# A helical minibinder against a hemerythrin domain protein

A tyrosine, set among aliphatic and charged side chains, distinguished the largely helical binding site on the target, a hemerythrin domain-containing protein from Alteromonadaceae. The 72-residue minibinder addressed this site with two helices. Every structure and every effect on binding below was computed, and none was measured.

Target sequence: MKIFEAIRQDHEKQRLLLKILAETSGDTAARREYYQDLKAQIKGHAVAEERHFYAKLIDKEAAPDLPRHAIAEHHEIDEILEKLDETEMSSPVWLRYLKNLQEKVEHHLAEEEQEFFQVAGRLLNEFEKESLADEYREEMAQELVAN

Starting binder: MRRRRRRTPEDEEEFREVFEAQAEIAEALKKIYQRYKKLAERDGVSPAQNERLEEHVKRHLKQVRERLRRLQ

Structure prediction before any mutation:
């Protein structure tokens, strides 16, 4: 699996976890367990992308605005996660914040897949795509254990 | 204006890699859904809610396969 497919795999996991959570009601074991899984996925993915994928693109290309924009969106997502963490899962407000999170995450993932991957695909050779995949997946594994 | 390029052995290997990635992604998503289904059953989620969610997941997996097929 190369870097774009590795990132896409984690994007699809986030999309599925968000869909599952949006269908939950109240403070249940499923909501609690899957929200922790989602949080670990989002936070670990952001770290792995920033440390390996975005860092490589910044080194290679003259338009750093794409990584800067993506990092800013990661921060916005973190802010919504903080609101969710401070809200009782039994509250209707929790589900409203989750749906806001879903909208922000899905927008960010789609932007990345539609624009960012095309630009990066022209800048990275096949060896770099394989090497970044290894680095990204190793970082993801470490981040998921730590969270 | 460009002539359609004939597929090379390298093109065929790239297509195989995409199909393998698709299968890996689909399997990971199926595992996530199956675990959720077991947790939801323990929480007393109705069969109708589980059926609607299963249809959403099936549509999601189909969309994933279609997005990967459009890879060039």
């Amino acid at each position: 699996m190369k870097i774009f497919e590795a990132i896409r795999q984690d994007h699809e996991k986030q999309r599925l976890l968000l869909k599952i959570l949006a269908e939950t009601s109240g403070d249940t074991a499923a909501r609690r367990e899957y929200y922790q899984d989602l949080k670990a996925q989002i936070k670990g993915h952001a770290v792995a992308e920033e440390r390996h994928f975005y860092a490589k693109l910044i080194d290679k290309e003259a338009a750093p605005d794409l990584p800067r924009h993506a990092i800013a969106e990661h921060h916005e997502i973190d802010e919504i996660l903080e609101k969710l963490d401070e809200t009782e899962m039994s509250s209707p407000v929790w589900l409203r914040y989750l749906k806001n999170l879903q909208e922000k995450v899905e927008h960010h993932l789609a932007e990345e897949e539609q624009e960012f991957f095309q630009v990066a695909g022209r800048l990275l050779n096949e060896f770099e795509k394989e090497s970044l995949a290894d680095e990204y997946r190793e970082e993801m594994a470490q981040e998921l254990v730590a969270n | 204006m460009r002539r359609r390029r004939r597929r090379t052995p390298e093109d065929e290997e790239e297509f195989r890699e995409v199909f393998e990635a698709q299968a890996e992604i689909a399997e990971a998503l199926k595992k996530i859904y199956q675990r959720y289904k077991k947790l939801a059953e323990r929480d007393g989620v109705s069969p109708a809610q589980n059926e609607r969610l299963e249809e959403h997941v099936k549509r999601h997996l189909k969309q994933v396969r279609e997005r990967l097929r459009r890879l060039q």

All mutations were in the binder. Each round was built on, and compared with, the best design up to that point, called the incumbent.

## The end of helix 1 and its surroundings

Round 1 introduced Leu39Phe, replacing a leucine that lay against target Ala30, Glu33 and Tyr34. The mutation appeared to hurt predicted binding severely and was dropped. The variant could not be placed reliably on the target, so no contacts were available to explain the loss.

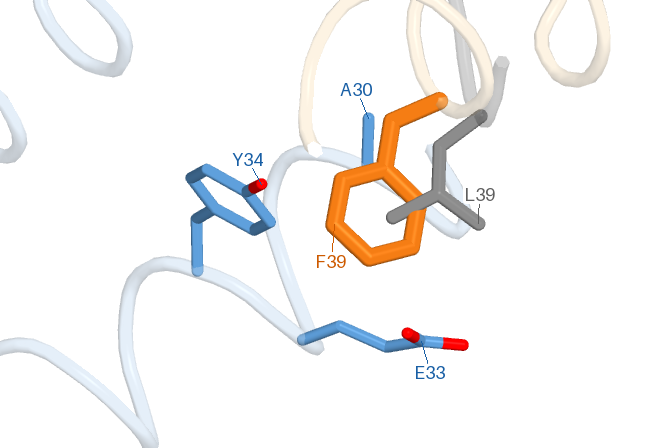
Leu39Phe overlaid on the earlier design's pose near target Ala30, Glu33 and Tyr34, with the old side chain gray, the new one orange and target residues blue. In every panel, a dashed line is a polar contact in that particular model; only those that persist from model to model count as bonds in the text.

Round 2 tested Asp43Glu, where the aspartate hydrogen-bonded to the backbone of target Ala29 and Ala30. The computed verdict was strongly detrimental, and the starting design stayed. Again the binding mode was uncertain. Glutamate keeps the charge and adds a methylene, which may have been hard to accommodate in this particular design.

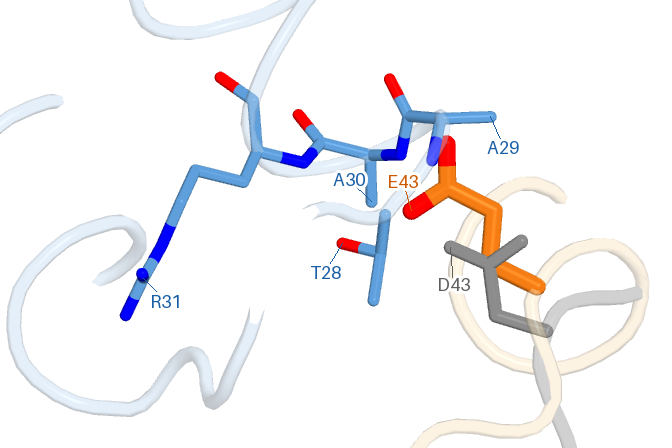
Asp43Glu overlaid on the earlier design's pose, beside target Thr28, Ala29, Ala30 and Arg31.

Round 3 combined Glu24His, Asp43Thr and Leu53Phe. Binder Glu24 had touched target Met1 and formed a salt bridge with target Arg137, Asp43 had made the backbone bonds just described, and Leu53 had rested on target Ile20. The combination was predicted to reduce affinity greatly and was rejected. With no dependable model of the complex and all three changed together, none could be singled out.

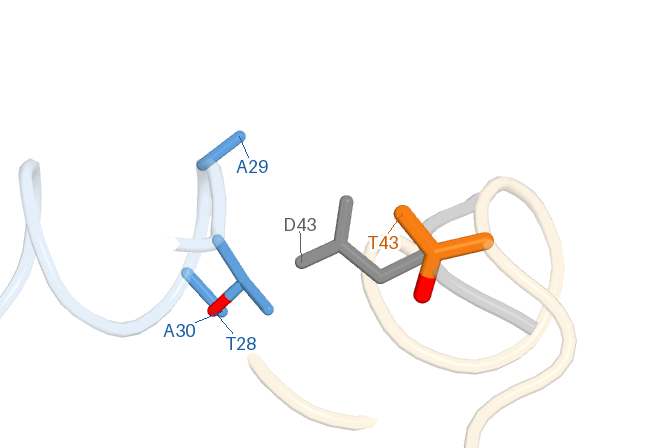
Asp43Thr overlaid on the earlier design's pose, beside target Thr28, Ala29 and Ala30.

## The charged patch around target Glu12

Round 4 made Arg67Asp on helix 2. The arginine formed a salt bridge with target Glu12 but also lay close to the like charges of target Arg8 and Arg15. The mutation greatly improved predicted affinity, and the variant became the incumbent. Asp67 packed against target Arg8 and paired with its charge, although it sat near target Glu113. Binder Val64 also gained contact with Arg8, while helix 1 gave up some interactions, including the bond from Asp43 to the target Ala29 backbone. Turning repulsion into attraction at Arg8 probably outweighed these costs.

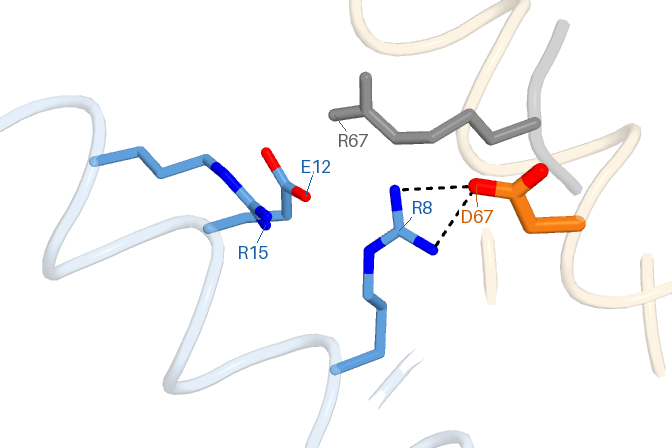
Arg67Asp with target Arg8, Glu12 and Arg15.

Round 5 tried Ile25Met on helix 1, where the isoleucine packed against target Gln9 and Glu12. Binding was expected to fall steeply, and Ile25 was retained. Methionine kept those partners and reached target Arg8 as well, but binder Val64 and Asp67 lost their packing on Arg8, and binder Leu68 lost target Glu5. The flexible, unbranched chain may have fitted less well than isoleucine and disturbed the seating of helix 2.

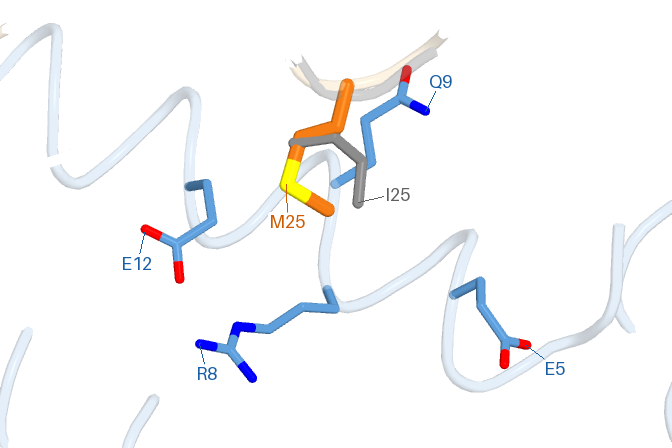
Ile25Met with target Glu5, Arg8, Gln9 and Glu12.

Round 6 introduced His60Arg, replacing a histidine that touched and hydrogen-bonded to target Glu12. The change seemed to help predicted binding and was carried forward. Arg60 formed a salt bridge with Glu12 and packed on both it and target Arg15, despite the nearby positive charges of Arg8 and Arg15. Binder Arg35 also regained a salt bridge to target Asp37. A longer, more flexible hydrogen-bond donor plausibly reached Glu12 with better geometry than the ring.

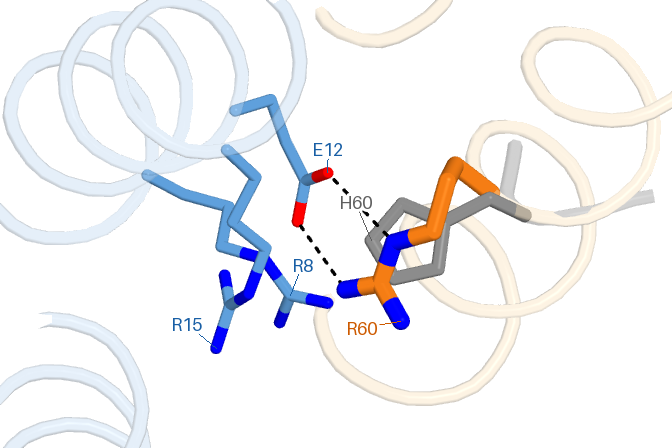
His60Arg with target Arg8, Glu12 and Arg15.

## The Tyr34 surface and the Arg8 flank

Round 7 applied Leu39Phe to the new incumbent, whose leucine contacted target Ala30 and Tyr34. The computed verdict was inconsequential, and leucine stayed. The ring extended the contact to target Ala29 and Glu33, while binder Arg35 lost a salt bridge to Glu33. Phenylalanine could therefore be accommodated here, suggesting that the loss in round 1 depended on the rest of the starting design.

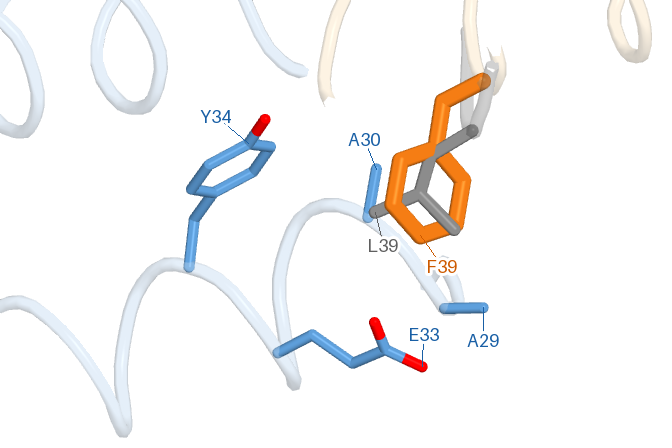
Leu39Phe with target Ala29, Ala30, Glu33 and Tyr34.

Round 8 tested Val64Ala, shortening a side chain that lay against target Arg8 and Glu12. It was predicted to reduce affinity and was not kept. Alanine made no persistent contact with the target, and the salt bridge from binder Glu24 to target Arg137 also disappeared. Charged side chains have nonpolar stems, and valine probably contributed by covering them.

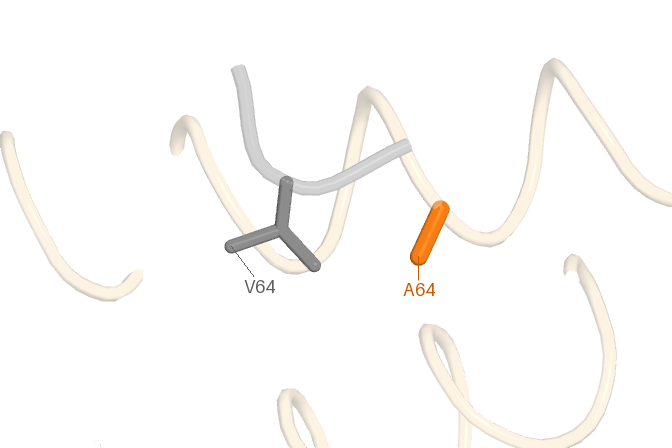
Val64Ala, with the old binder overlaid on the new pose and no target residue near enough to draw.

Round 9 made Gln63Arg, at a glutamine that only grazed target Arg8. Predicted affinity was left essentially as it was, and the incumbent stood. The arginine merely brushed target Arg8 and Gln114, so the position was probably too peripheral for its charge to matter.

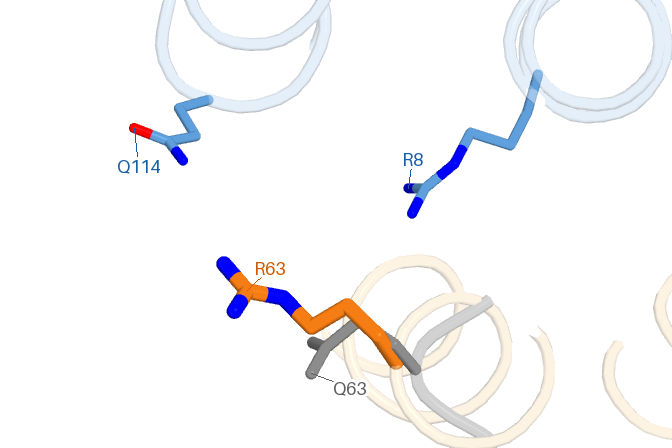
Gln63Arg with target Arg8 and Gln114.

Round 10 tried Tyr36Met. The binder's tyrosine packed on target Ile20 and Tyr34, with a backbone hydrogen bond linking it to the latter. Binding was expected to fall sharply, and tyrosine was retained. Methionine kept these same interactions, although bonds elsewhere, from binder Glu17 to target Lys2 and from binder Gln49 to target Glu23, were lost. The local contacts did not explain the loss, but a broad, rigid ring may have filled this hydrophobic patch better than a thin chain.

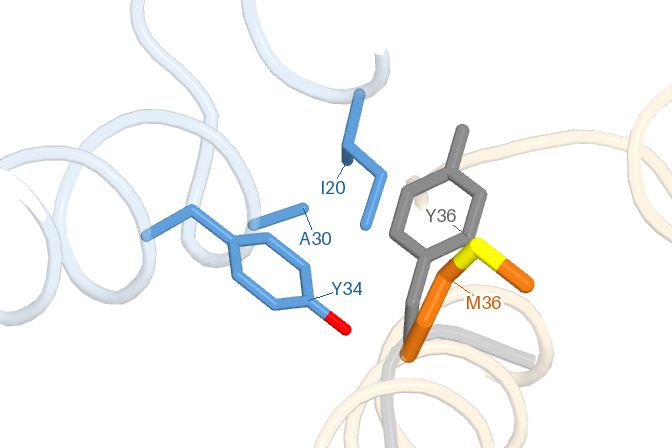
Tyr36Met with target Ile20, Ala30 and Tyr34.

Round 11 introduced Leu39Val, trimming the leucine that met target Ala30 and Tyr34. The mutation looked neutral for predicted binding and was not adopted. Valine touched only Ala30, and binder Arg35 also lost its packing on Tyr34. Since both larger and smaller hydrophobic residues were tolerated in this incumbent, position 39 appeared to be a permissive edge of the interface.

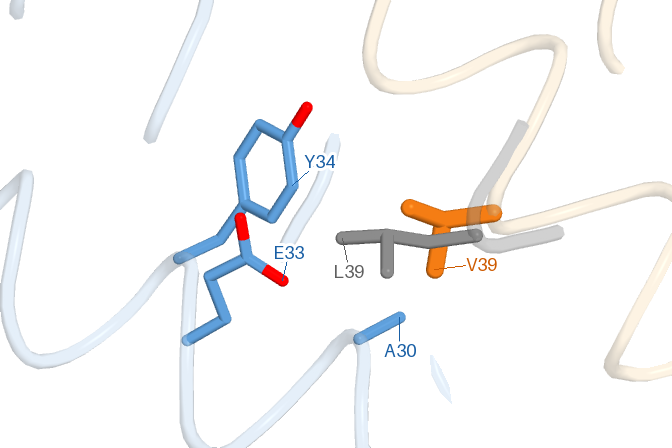
Leu39Val with target Ala30, Glu33 and Tyr34.

## The side chains facing target Glu12

Round 12 tested Arg60Phe, removing the arginine that paired with target Glu12 and lay along target Arg15. The computed verdict was strongly detrimental, and Arg60 stayed. No trustworthy bound arrangement emerged. Phenylalanine cannot donate a hydrogen bond and would presumably have left the Glu12 carboxylate without a partner at this spot.

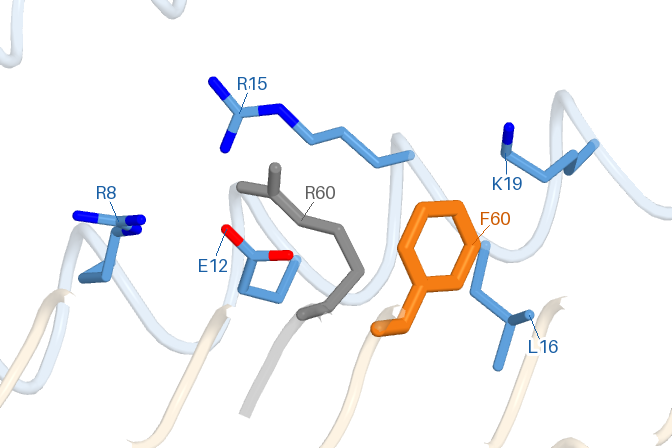
Arg60Phe with target Arg8, Glu12, Arg15, Leu16 and Lys19.

Round 13 replaced the same arginine, and its contacts with target Glu12 and Arg15, by Arg60Gln. This was predicted to preserve affinity, and the incumbent was unchanged. Glutamine hydrogen-bonded to both the side chain and the backbone of Glu12, and brought no like charge near target Arg8 and Arg15. Taken with histidine and phenylalanine, the result suggested that a flexible donor mattered more than a positive charge.

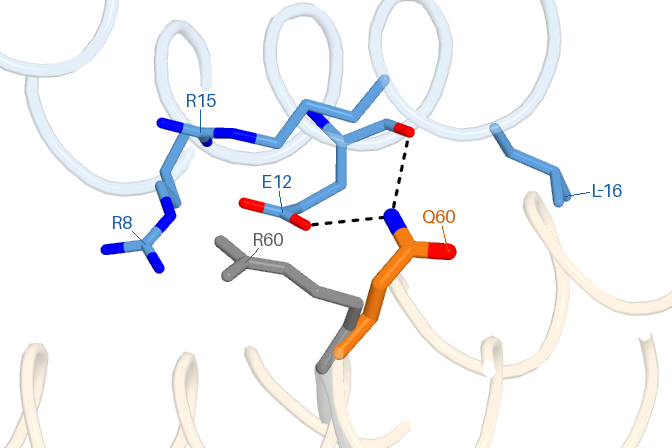
Arg60Gln with target Arg8, Glu12, Arg15 and Leu16.

Round 14 made Ile25Val, at the isoleucine resting on target Gln9 and Glu12. The mutation greatly weakened predicted affinity and was discarded. Valine touched the same residues and nothing shifted elsewhere, so the contacts offered no explanation. As methionine had also fared badly, the position probably required both the branching and the length of isoleucine.

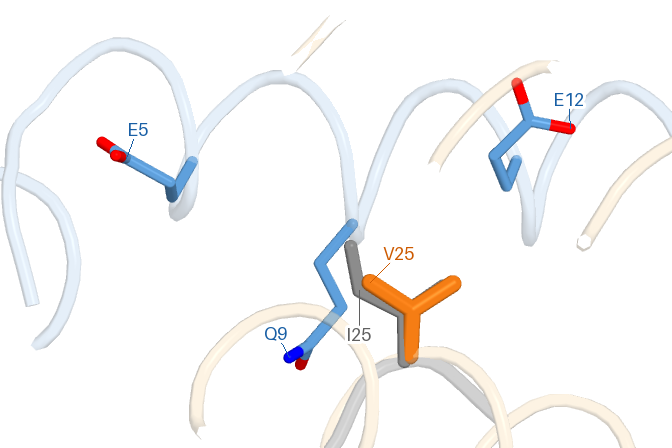
Ile25Val with target Glu5, Gln9 and Glu12.

## The Leu16 patch and helix 1

Round 15 combined Asp43Glu, His56Phe and Val57Ile. In the incumbent, Asp43 had no lasting target contact, His56 lay on target Lys19, and Val57 lay on target Leu16. Binding was expected to rise, and all three mutations were carried forward. Glu43 hydrogen-bonded to the backbone of target Ala29 and Ala30, Phe56 spread across target Arg15, Leu16 and Lys19, and Ile57 stayed on Leu16. Fuller burial of Leu16 and restored backbone bonds were both plausible causes, but no mutation could be credited alone. The contrast with round 2 showed that Glu43 could be tolerated in a different background.

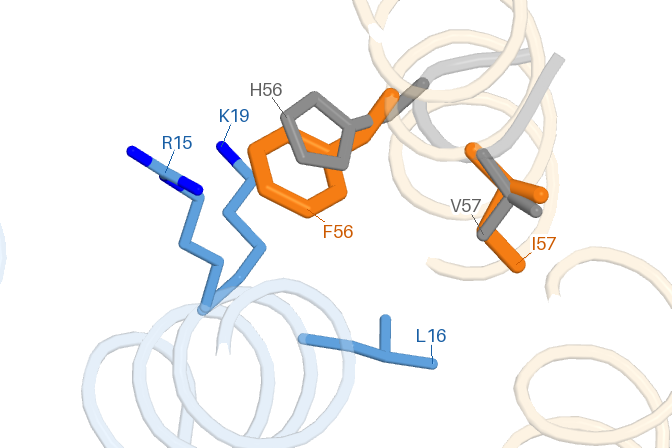
His56Phe and Val57Ile with target Arg15, Leu16 and Lys19.

Round 16 combined Ile25Met, Leu39Phe and Gln63Arg. Binder Ile25 now packed on target Arg8, Gln9 and Glu12, Leu39 met target Ala30 and Tyr34, and Gln63 skimmed target Arg8. The set appeared to hurt predicted binding and was rejected. Met25 kept the same partners, Phe39 added target Ala29 and Glu33, and Arg63 remained marginal, while binder Ala28 lost contact with target Gln9. The single mutations in rounds 5, 7 and 9 made Met25 the likeliest cause, although it was not isolated in this background.

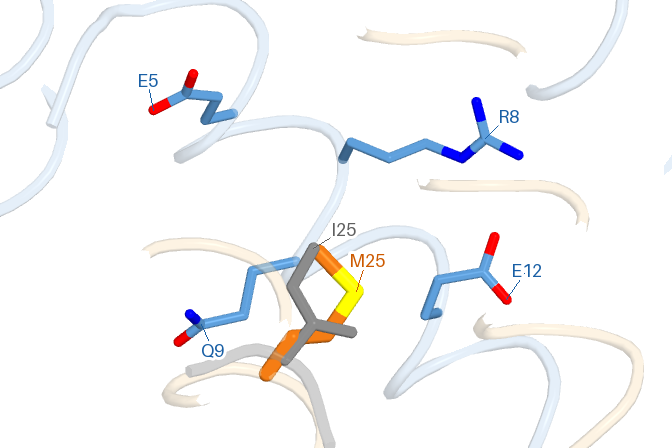
Ile25Met with target Glu5, Arg8, Gln9 and Glu12.

## The complete interface

The best design overall came from round 15 and carried Asp43Glu, His56Phe, Val57Ile, His60Arg and Arg67Asp. It was predicted to bind far better than the starting design, and its interface was modelled with confidence.

Final binder: MRRRRRRTPEDEEEFREVFEAQAEIAEALKKIYQRYKKLAEREGVSPAQNERLEEFIKRRLKQVREDLRRLQ

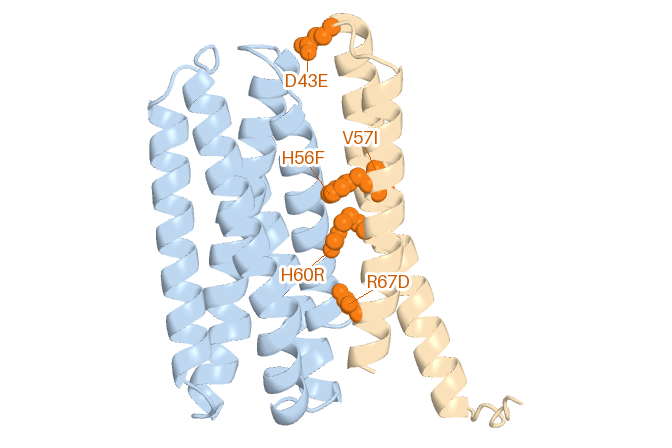
The whole final complex, with the target pale blue, the binder pale orange and side chains that differ from the start as orange spheres.

At the charged patch, the predictions favored an acidic residue at binder position 67 to meet target Arg8, and a flexible hydrogen-bond donor, arginine or glutamine, at position 60 to meet target Glu12. They also favored close nonpolar packing on these same residues, from isoleucine at 25 and valine at 64. On the hydrophobic surface, they preferred tyrosine at 36 against target Ile20 and Tyr34. Phe56 and Ile57 over target Leu16, with Glu43 at the target Ala29 and Ala30 backbone, were supported only as a group. Binder Glu17, Glu24 and Arg35 supplied salt bridges to target Lys2, Arg137 and Asp37 respectively, but were never varied alone.

Positions 39 and 63 offered no predicted gain from the residues tried. The predictions argued against arginine at 67, phenylalanine at 60, alanine at 64, methionine at 36, and either methionine or valine at 25, where even a conservative replacement carried a large computed cost.